Mutating a minibinder against Natterin-3

The target, Natterin-3 from Acari (possibly a single domain of it): MSEFYYNRHQGPKAHWIDAEGGFVPYGEAVVGGMDISGETLYVGRALQDGECIPGKIVPSHGVCYVAYAGREHPHRVYQVLRGHGLEFCWVPSSEGMTPTGAIEGGKTSDGESLFIGRTFHQGSHVIGKIHPSHGRLYIPFGGDEHSFSDYEVLCMKTVSL

The starting binder, a 63-residue minibinder: MEYFSPEIVLKMFLDNSKNADEIGLEELWEQLKNYLKLEGYDEKTIKKMEKVFEDLKKKVKKQ

Predicted complex (target, then binder):
């Protein structure tokens, strides 16, 4: 059964692969952005201070970075979002809103779902967490956590059967 | 469903703890324990990870 079908009432179901040290399963990892140096950035997530948080995998750095509590945090052990680019799309949104089909990337310590977003910042297309109740995308960049009210949301494409 | 298997959670915890002092290790464990409860991990799993924490705490005290 294809892992890319989703339950409409429970949201789309993503497939995450355990990884470490900068590994991504090339050809099967979801591309989220590009660093100013031209390196492709991949969608990942890690456990930070009791939260599952989506962020950016930087293969040359050997880590997945997540934004938390004002800082950028590197994690050598993380998960990679598995999928091909034709199965996902990036949809503009704002103010904490996420469209139908948005991929849940994690959860806060008090149980709020976090979604996967990205934005352009200082020449890089950077992946981070959308925190709906805060109305913000937060991205890990340059050692710090940065917030934005406008962003793109990673969503599963609807499959017409 | 839990986001992470118990195996990878333990690996994440060990990696995050490798340079922690006693206070930092206790904070990491408290945060992990709360996460495990929130996500519905069974008590057997939580107790196994607690034993790993206690063993790490002893090692940090000896250093």
């Amino acid at each position: 059964m294809s892992e890319f079908y989703y339950n409409r009432h429970q949201g789309p179901k993503a497939h995450w692969i355990d990884a470490e040290g900068g590994f991504v399963p090339y050809g099967e990892a979801v591309v989220g952005g590009m660093d100013i140096s031209g390196e492709t950035l991949y969608v990942g997530r890690a456990l930070q201070d009791g939260e599952c948080i989506p962020g950016k995998i930087v293969p040359s750095h050997g880590v997945c970075y997540v934004a938390y509590a004002g800082r950028e945090h590197p994690h050598r052990v993380y998960q990679v979002l598995r999928g091909h680019g034709l199965e996902f799309c990036w949809v503009p949104s704002s103010e904490g809103m996420t469209p139908t089909g948005a991929i849940e990337g994690g959860k806060t310590s008090d149980g709020e779902s976090l979604f996967i977003g990205r934005t352009f910042h200082q020449g890089s297309h950077v992946i981070g967490k959308i925190h709906p109740s805060h109305g913000r995308l937060y991205i890990p960049f340059g050692g710090d956590e940065h917030s934005f009210s406008d962003y793109e949301v990673l969503c599963m494409k609807t499959v017409s059967l | 469903m839990e986001y992470f298997s118990p195996e990878i959670v333990l690996k994440m915890f060990l990696d995050n703890s490798k340079n922690a002092d006693e206070i930092g290790l206790e904070e990491l464990w408290e945060q992990l324990k709360n996460y495990l409860k929130l996500e519905g991990y069974d008590e057997k799993t939580i107790k196994k990870m607690e034993k790993v924490f206690e063993d790490l705490k002893k090692k940090v005290k000896k250093q």

The site is built mostly from the target's strands, which supply D18, E20, R45, L47, C52, V77, Q79 and K107, with D49, G50, R76, E104 and S109 in loops. The binder meets it with an N-terminal loop and two helices. Every structure and outcome here is computed, and none is confirmed by experiment. Each trial is compared with the parent sequence, the best design up to that point.

1. Q: Hypothetically, would F4A make this binder worse or better at binding the target? A: Far worse, by prediction. F4, in the binder's loop, rests against the target's R45, A46, L47, C52 and Q79. Alanine leaves only a methyl group in place of that ring, and the binder can no longer be placed reliably. The likely cause is the loss of a broad nonpolar contact.

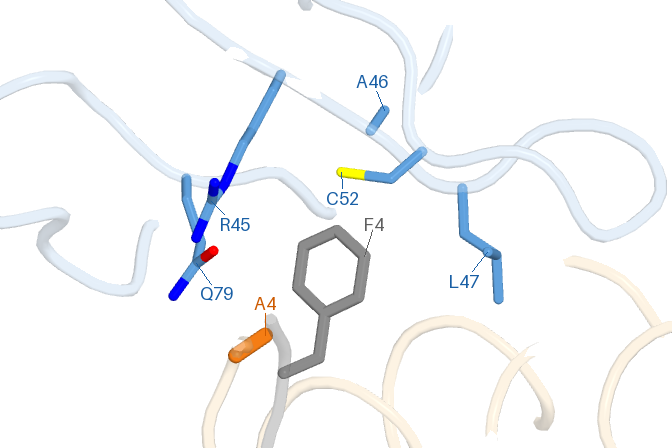
F4A beside the target's R45, A46, L47, C52 and Q79, with the old side chain gray, the new one orange and target residues blue. Only one of the repeated predictions is pictured each time, with dashes for its possible hydrogen bonds; the text goes by what most predictions agree on, which may be fewer bonds.

2. Q: Is F4Y a mutation we would regret ordering? A: Probably; predicted binding gets much worse. Tyrosine keeps the ring and adds only a hydroxyl, yet no dependable complex emerges. Perhaps the space by the target's L47 and C52 has neither room nor a partner for that polar group.

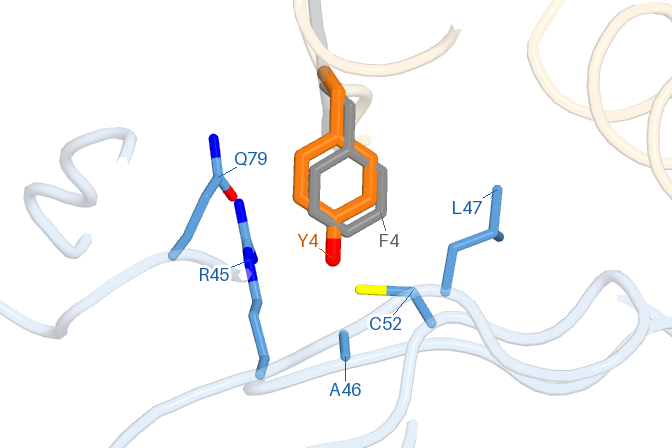
F4Y near the target's R45, A46, L47, C52 and Q79.

3. Q: How does F4H compare with the parent sequence in predicted affinity? A: It falls far short. Histidine offers a smaller, more polar ring, and the binder's placement again becomes uncertain. Together, the three replacements suggest that this spot needs both the size and the nonpolar character of phenylalanine, so F4 stays.

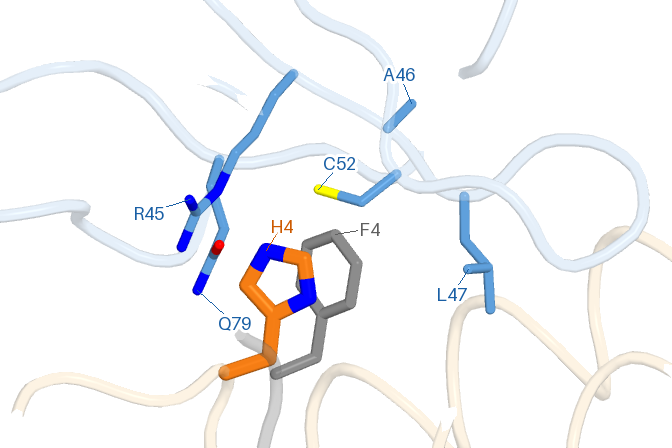
F4H near the target's R45, A46, L47, C52 and Q79.

4. Q: True or false: E39Q would outperform the parent sequence in binding. A: False; it is predicted to underperform badly. E39, on the binder's second helix, forms a salt bridge with the target's K107. Glutamine has nearly the same shape without the charge, and no convincing binding arrangement is found for it, which suggests that the charge is what counts.

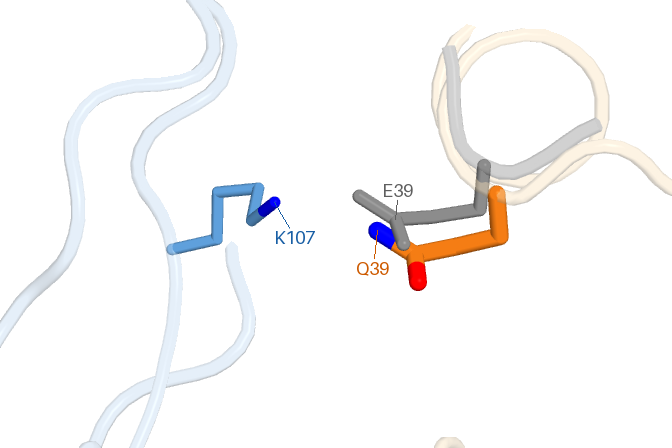
E39Q with the target's K107.

5. Q: Does I8F enhance binding to the target? A: Yes, it is predicted to. On the binder's first helix, I8 touches the target's D18 and V77; phenylalanine keeps both and also reaches Y78 and Q79, probably because its flat ring covers more of the strand surface. Nearby, the binder's M12 shifts from Y78 to L47, its N16 gains hydrogen bonds to H75 and the L47 backbone, and its F4 loses touch with A46. I8F joins the parent sequence.

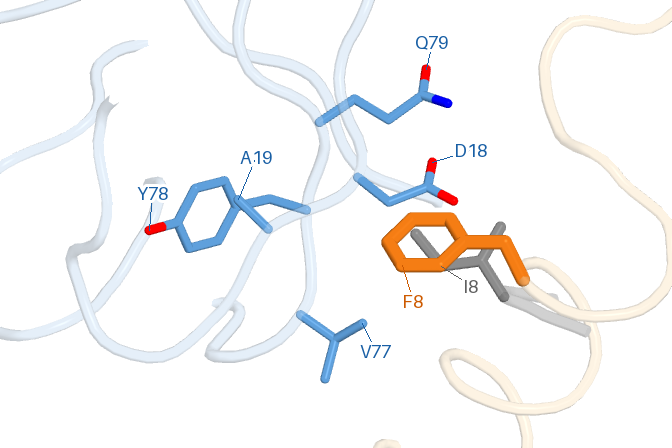
I8F among the target's D18, V77, Y78 and Q79.

6. Q: What does L38K do to the interaction? A: It loosens it, in the prediction. L38, on the second helix, lies against the target's S109 and G111. Lysine stays against S109 and hydrogen-bonds to its backbone, but leaves G111. The binder's F13 gains contact with L47, while its Q31 and E39 lose their packing against D49 and K107. These losses may outweigh the new bond, and the mutation is set aside.

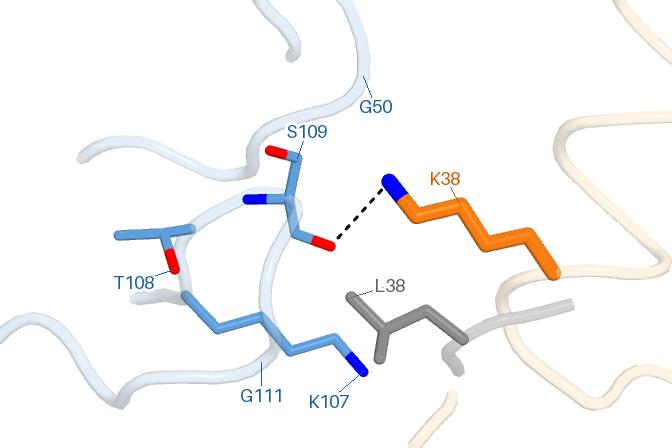
L38K near the target's K107, S109 and G111.

7. Q: Would D15S make the binder worse or better at binding? A: Much worse, as modelled. In the parent sequence, D15 on the first helix touches the target's V77 and forms a salt bridge with R76. Serine keeps the V77 contact but has no charge to offer the arginine, so the lost bridge is the likely explanation.

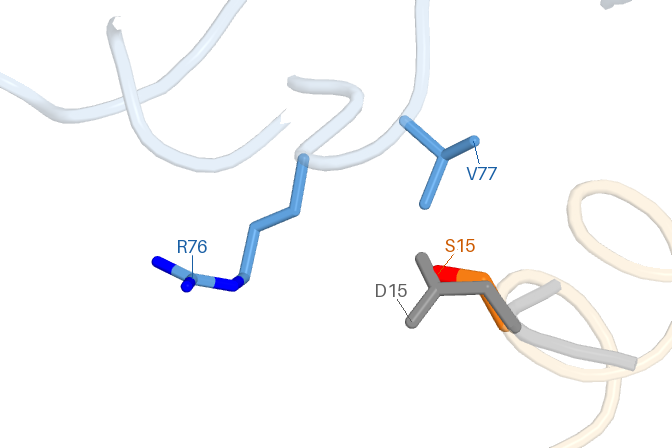
D15S with the target's R76 and V77.

8. Q: Would we regret ordering F8R? A: Probably; expected binding drops sharply. The ring that covers the target's D18, V77, Y78 and Q79 becomes a long, flexible, charged chain, and the complex no longer takes a trustworthy shape. Although the acidic D18 is close, this patch seems to favor a nonpolar surface over a positive charge.

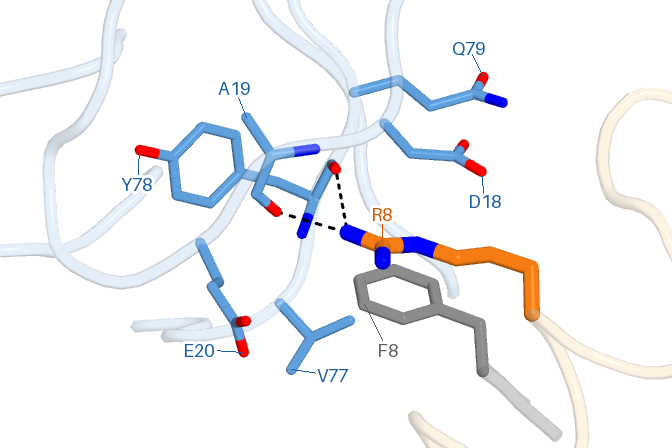
F8R near the target's D18, E20, V77, Y78 and Q79.

9. Q: How does Y3W+Y35V measure up to the parent sequence in affinity? A: It is predicted to fall well short. The binder's Y3, in the loop, lies against the target's R45, C52, E104, G106 and K107, hydrogen-bonding to E104 and the G106 backbone. Its Y35, on the second helix, covers L47 and G50. Tryptophan is bulkier and lacks the hydroxyl, while valine has much less reach. The variant has no reliable placement, and we cannot divide the blame between the two mutations.

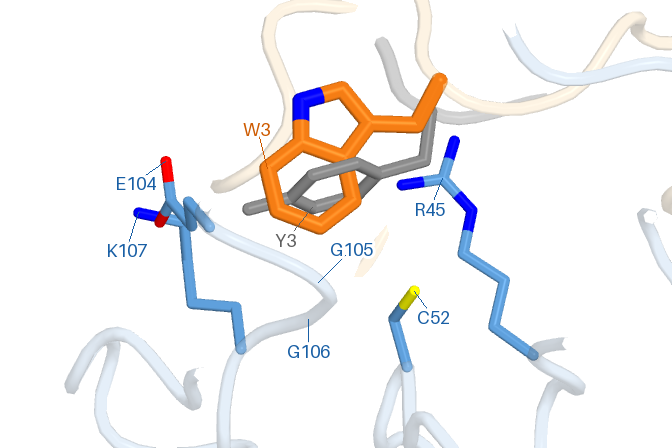
Y3W near the target's R45, C52, E104, G106 and K107.

10. Q: True or false: F8H would bind better than the parent sequence. A: False; its computed binding is weaker. Histidine still touches the target's D18 and makes a hydrogen bond to the Y78 backbone, but gives up the packing against V77, Y78 and Q79. The binder's M12 returns from L47 to Y78, and its F4 regains A46. A polar bond appears to be a poor trade for the broader nonpolar contact.

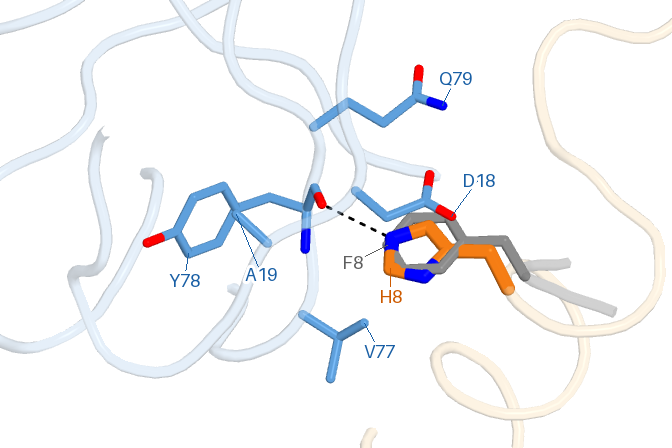
F8H among the target's D18, V77, Y78 and Q79.

11. Q: Does K18T enhance binding? A: No, it reduces predicted binding. The binder's K18, on the first helix, sits near the target's R76, so removing its positive charge might be expected to ease repulsion. Yet threonine makes no lasting target contact, and the binder's N16 loses its hydrogen bond to H75. Threonine is less suited to helices than lysine, which may disturb this stretch.

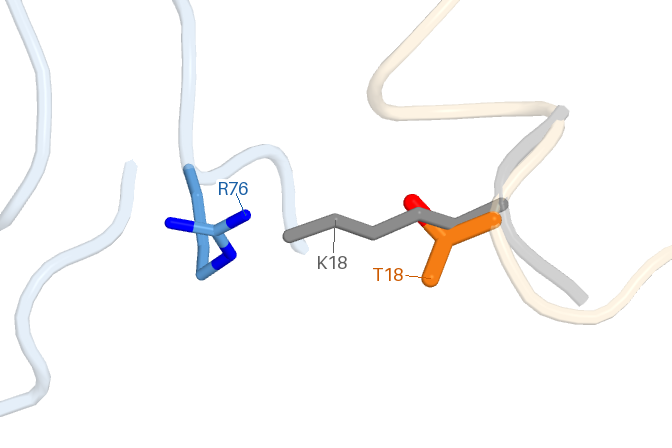
K18T with the target's R76.

12. Q: What does E2L do to the interaction? A: It tightens it, according to the prediction. E2, in the binder's loop, has no regular contact with the target, and leucine only grazes the target's Y5. A nonpolar side chain may suit that aromatic neighbor, but so faint a contact does not really explain the gain. E2L is carried into the parent sequence.

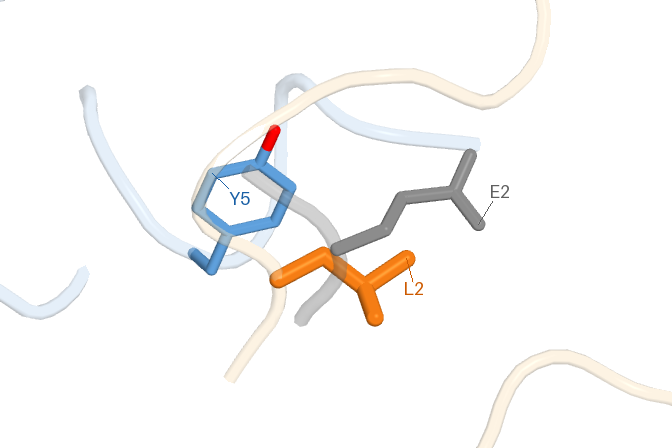
E2L with the target's Y5.

13. Q: Hypothetically, would F8Y leave the binder worse or better at binding? A: Far worse, in the modelled complex. Tyrosine retains contact with the target's D18, V77, Y78 and Q79 and adds a hydrogen bond to the V77 backbone. The binder's F4 regains A46, but its Y3 loses the hydrogen bond to the G106 backbone. Accommodating the hydroxyl may nudge the loop, though the contacts hardly account for so large a drop.

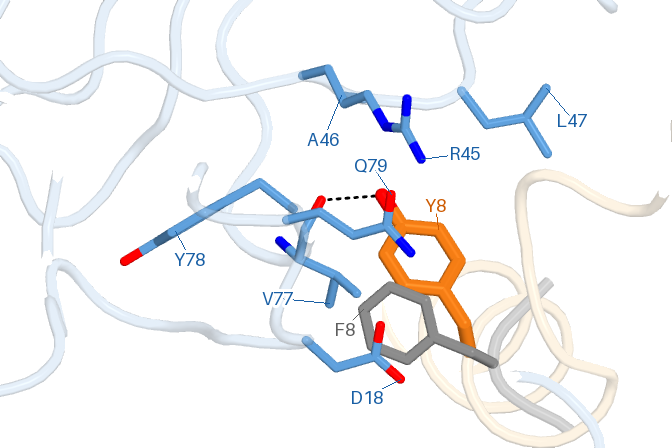
F8Y near the target's D18, R45, L47, V77, Y78 and Q79.

14. Q: With L2 now in the parent sequence, is D15S an order we would regret? A: Probably; predicted binding gets much worse. Serine again keeps the target's V77 and forfeits the salt bridge to R76. The same result in two backgrounds strengthens the case for an acidic side chain here.

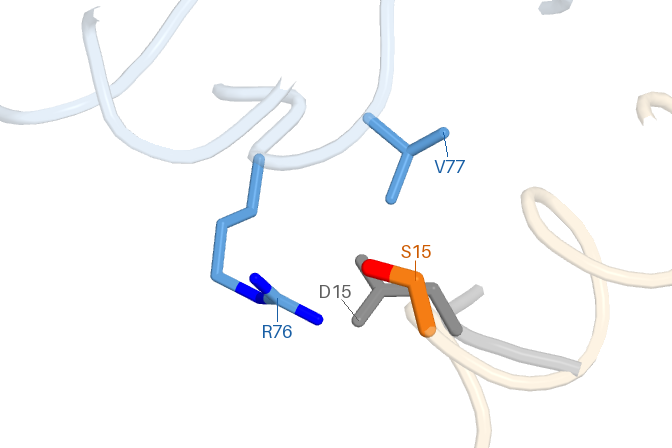
D15S beside the target's R76 and V77.

15. Q: How does I23E compare with the parent sequence in affinity? A: The two are predicted to match closely. Position 23 is on the binder's second helix, and neither isoleucine nor glutamate holds any contact with the target. That separation probably explains why so different a side chain changes so little. The parent keeps I23.

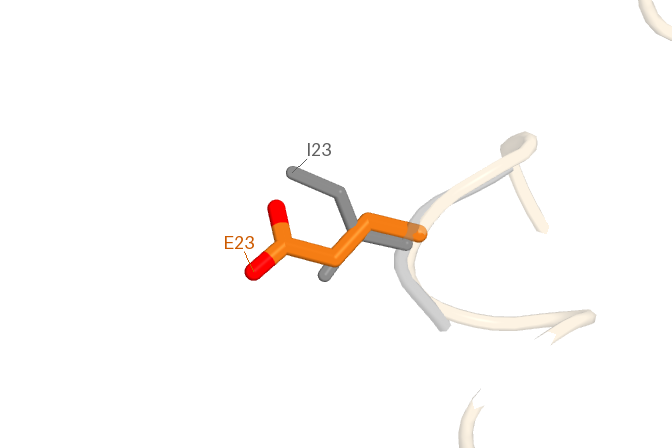
I23E, with no target residue close enough to be drawn.

16. Q: True or false: L32Q would outperform the parent sequence in binding. A: False; it is expected to do far worse. L32, on the second helix, only brushes the target's L47, and glutamine does the same, so the contacts leave the result unexplained. One possibility is that leucine helps hold the binder's helices together, a job for which a polar amide is poorly suited.

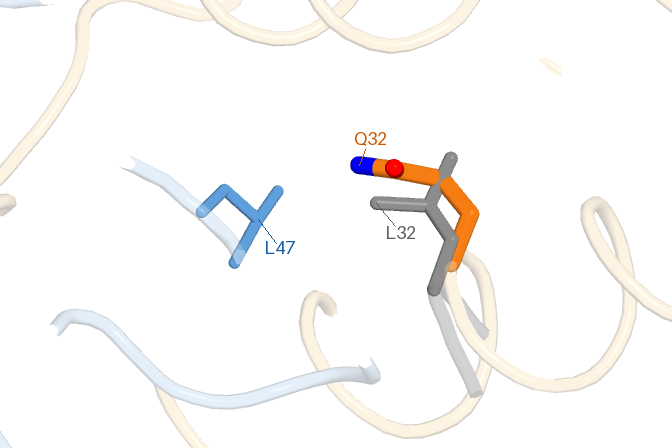
L32Q with the target's L47.

17. Q: Does Q31S+L38K enhance binding? A: Yes, predicted binding improves. On the second helix, Q31 simply leans against the target's D49; the shorter serine keeps that contact and hydrogen-bonds to both D49 and the G50 backbone. K38 preserves leucine's contact with S109 and adds a hydrogen bond to its backbone. These polar groups plausibly suit the exposed target loops. L38K alone hurt in an earlier parent and Q31S is never tested alone, so the credit belongs to the pair, and both are kept.

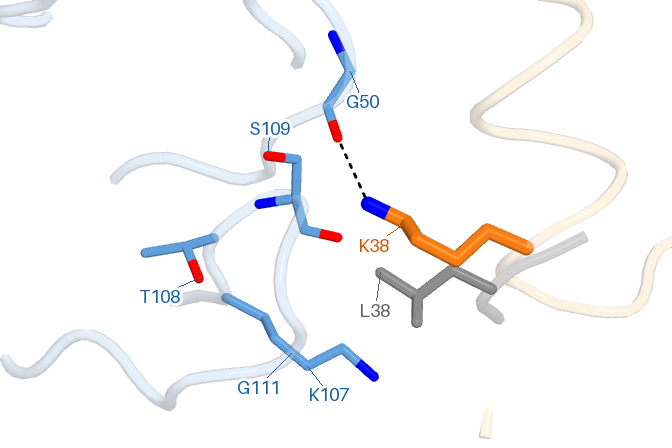
L38K near the target's G50, K107, S109 and G111.

18. Q: What does F8I+K18E do to the interaction? A: It loosens the modelled interaction. Isoleucine retains the target's D18 and V77 but no longer reaches Y78 or Q79. Glutamate at binder position 18 removes the like charge beside R76 without forming a salt bridge, and the binder's K38 loses its packing against S109. The result agrees with the earlier preference for F8, but the two mutations cannot be separated here, and neither is kept.

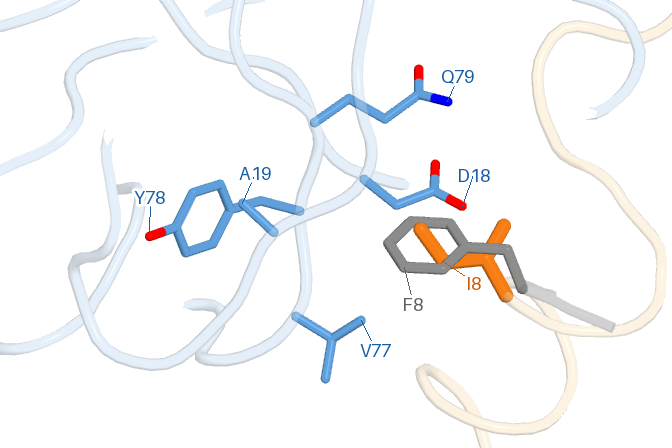
F8I among the target's D18, V77, Y78 and Q79.

The best design overall comes from trial 17 and carries E2L+I8F+Q31S+L38K. Its interface is modelled with confidence, and it is predicted to bind far better than the starting binder.

Its sequence: MLYFSPEFVLKMFLDNSKNADEIGLEELWESLKNYLKKEGYDEKTIKKMEKVFEDLKKKVKKQ

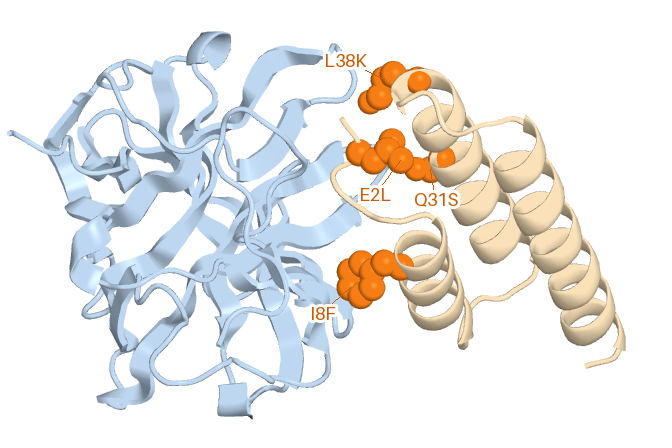
The whole final complex, with the target pale blue, the binder pale orange and the side chains that differ from the start as orange spheres.

What does this target want from a binder? The predictions favor phenylalanine at binder position 4, against the target's L47, C52 and Q79, and at position 8, across D18, V77, Y78 and Q79. They favor acidic side chains at 15 and 39, paired with the target's R76 and K107. The binder's Y3 and Y35 are worth keeping, although they are only changed together. Its K11, bridging to E20, and M12, against L47 and V77, also contribute contacts but go untested. At the target's loops, serine at 31 and lysine at 38 are favored as a pair, bonding to D49, G50 and S109.

The predictions also prefer leucine at binder positions 2 and 32 and lysine at 18, for reasons the contacts leave unclear, while position 23 tolerates glutamate. They argue against shrinking either phenylalanine, giving either position a polar or charged group, or neutralizing either acid. An added hydrogen bond is no guarantee on this surface: at position 8, both side chains that gain one are predicted to bind less well than phenylalanine.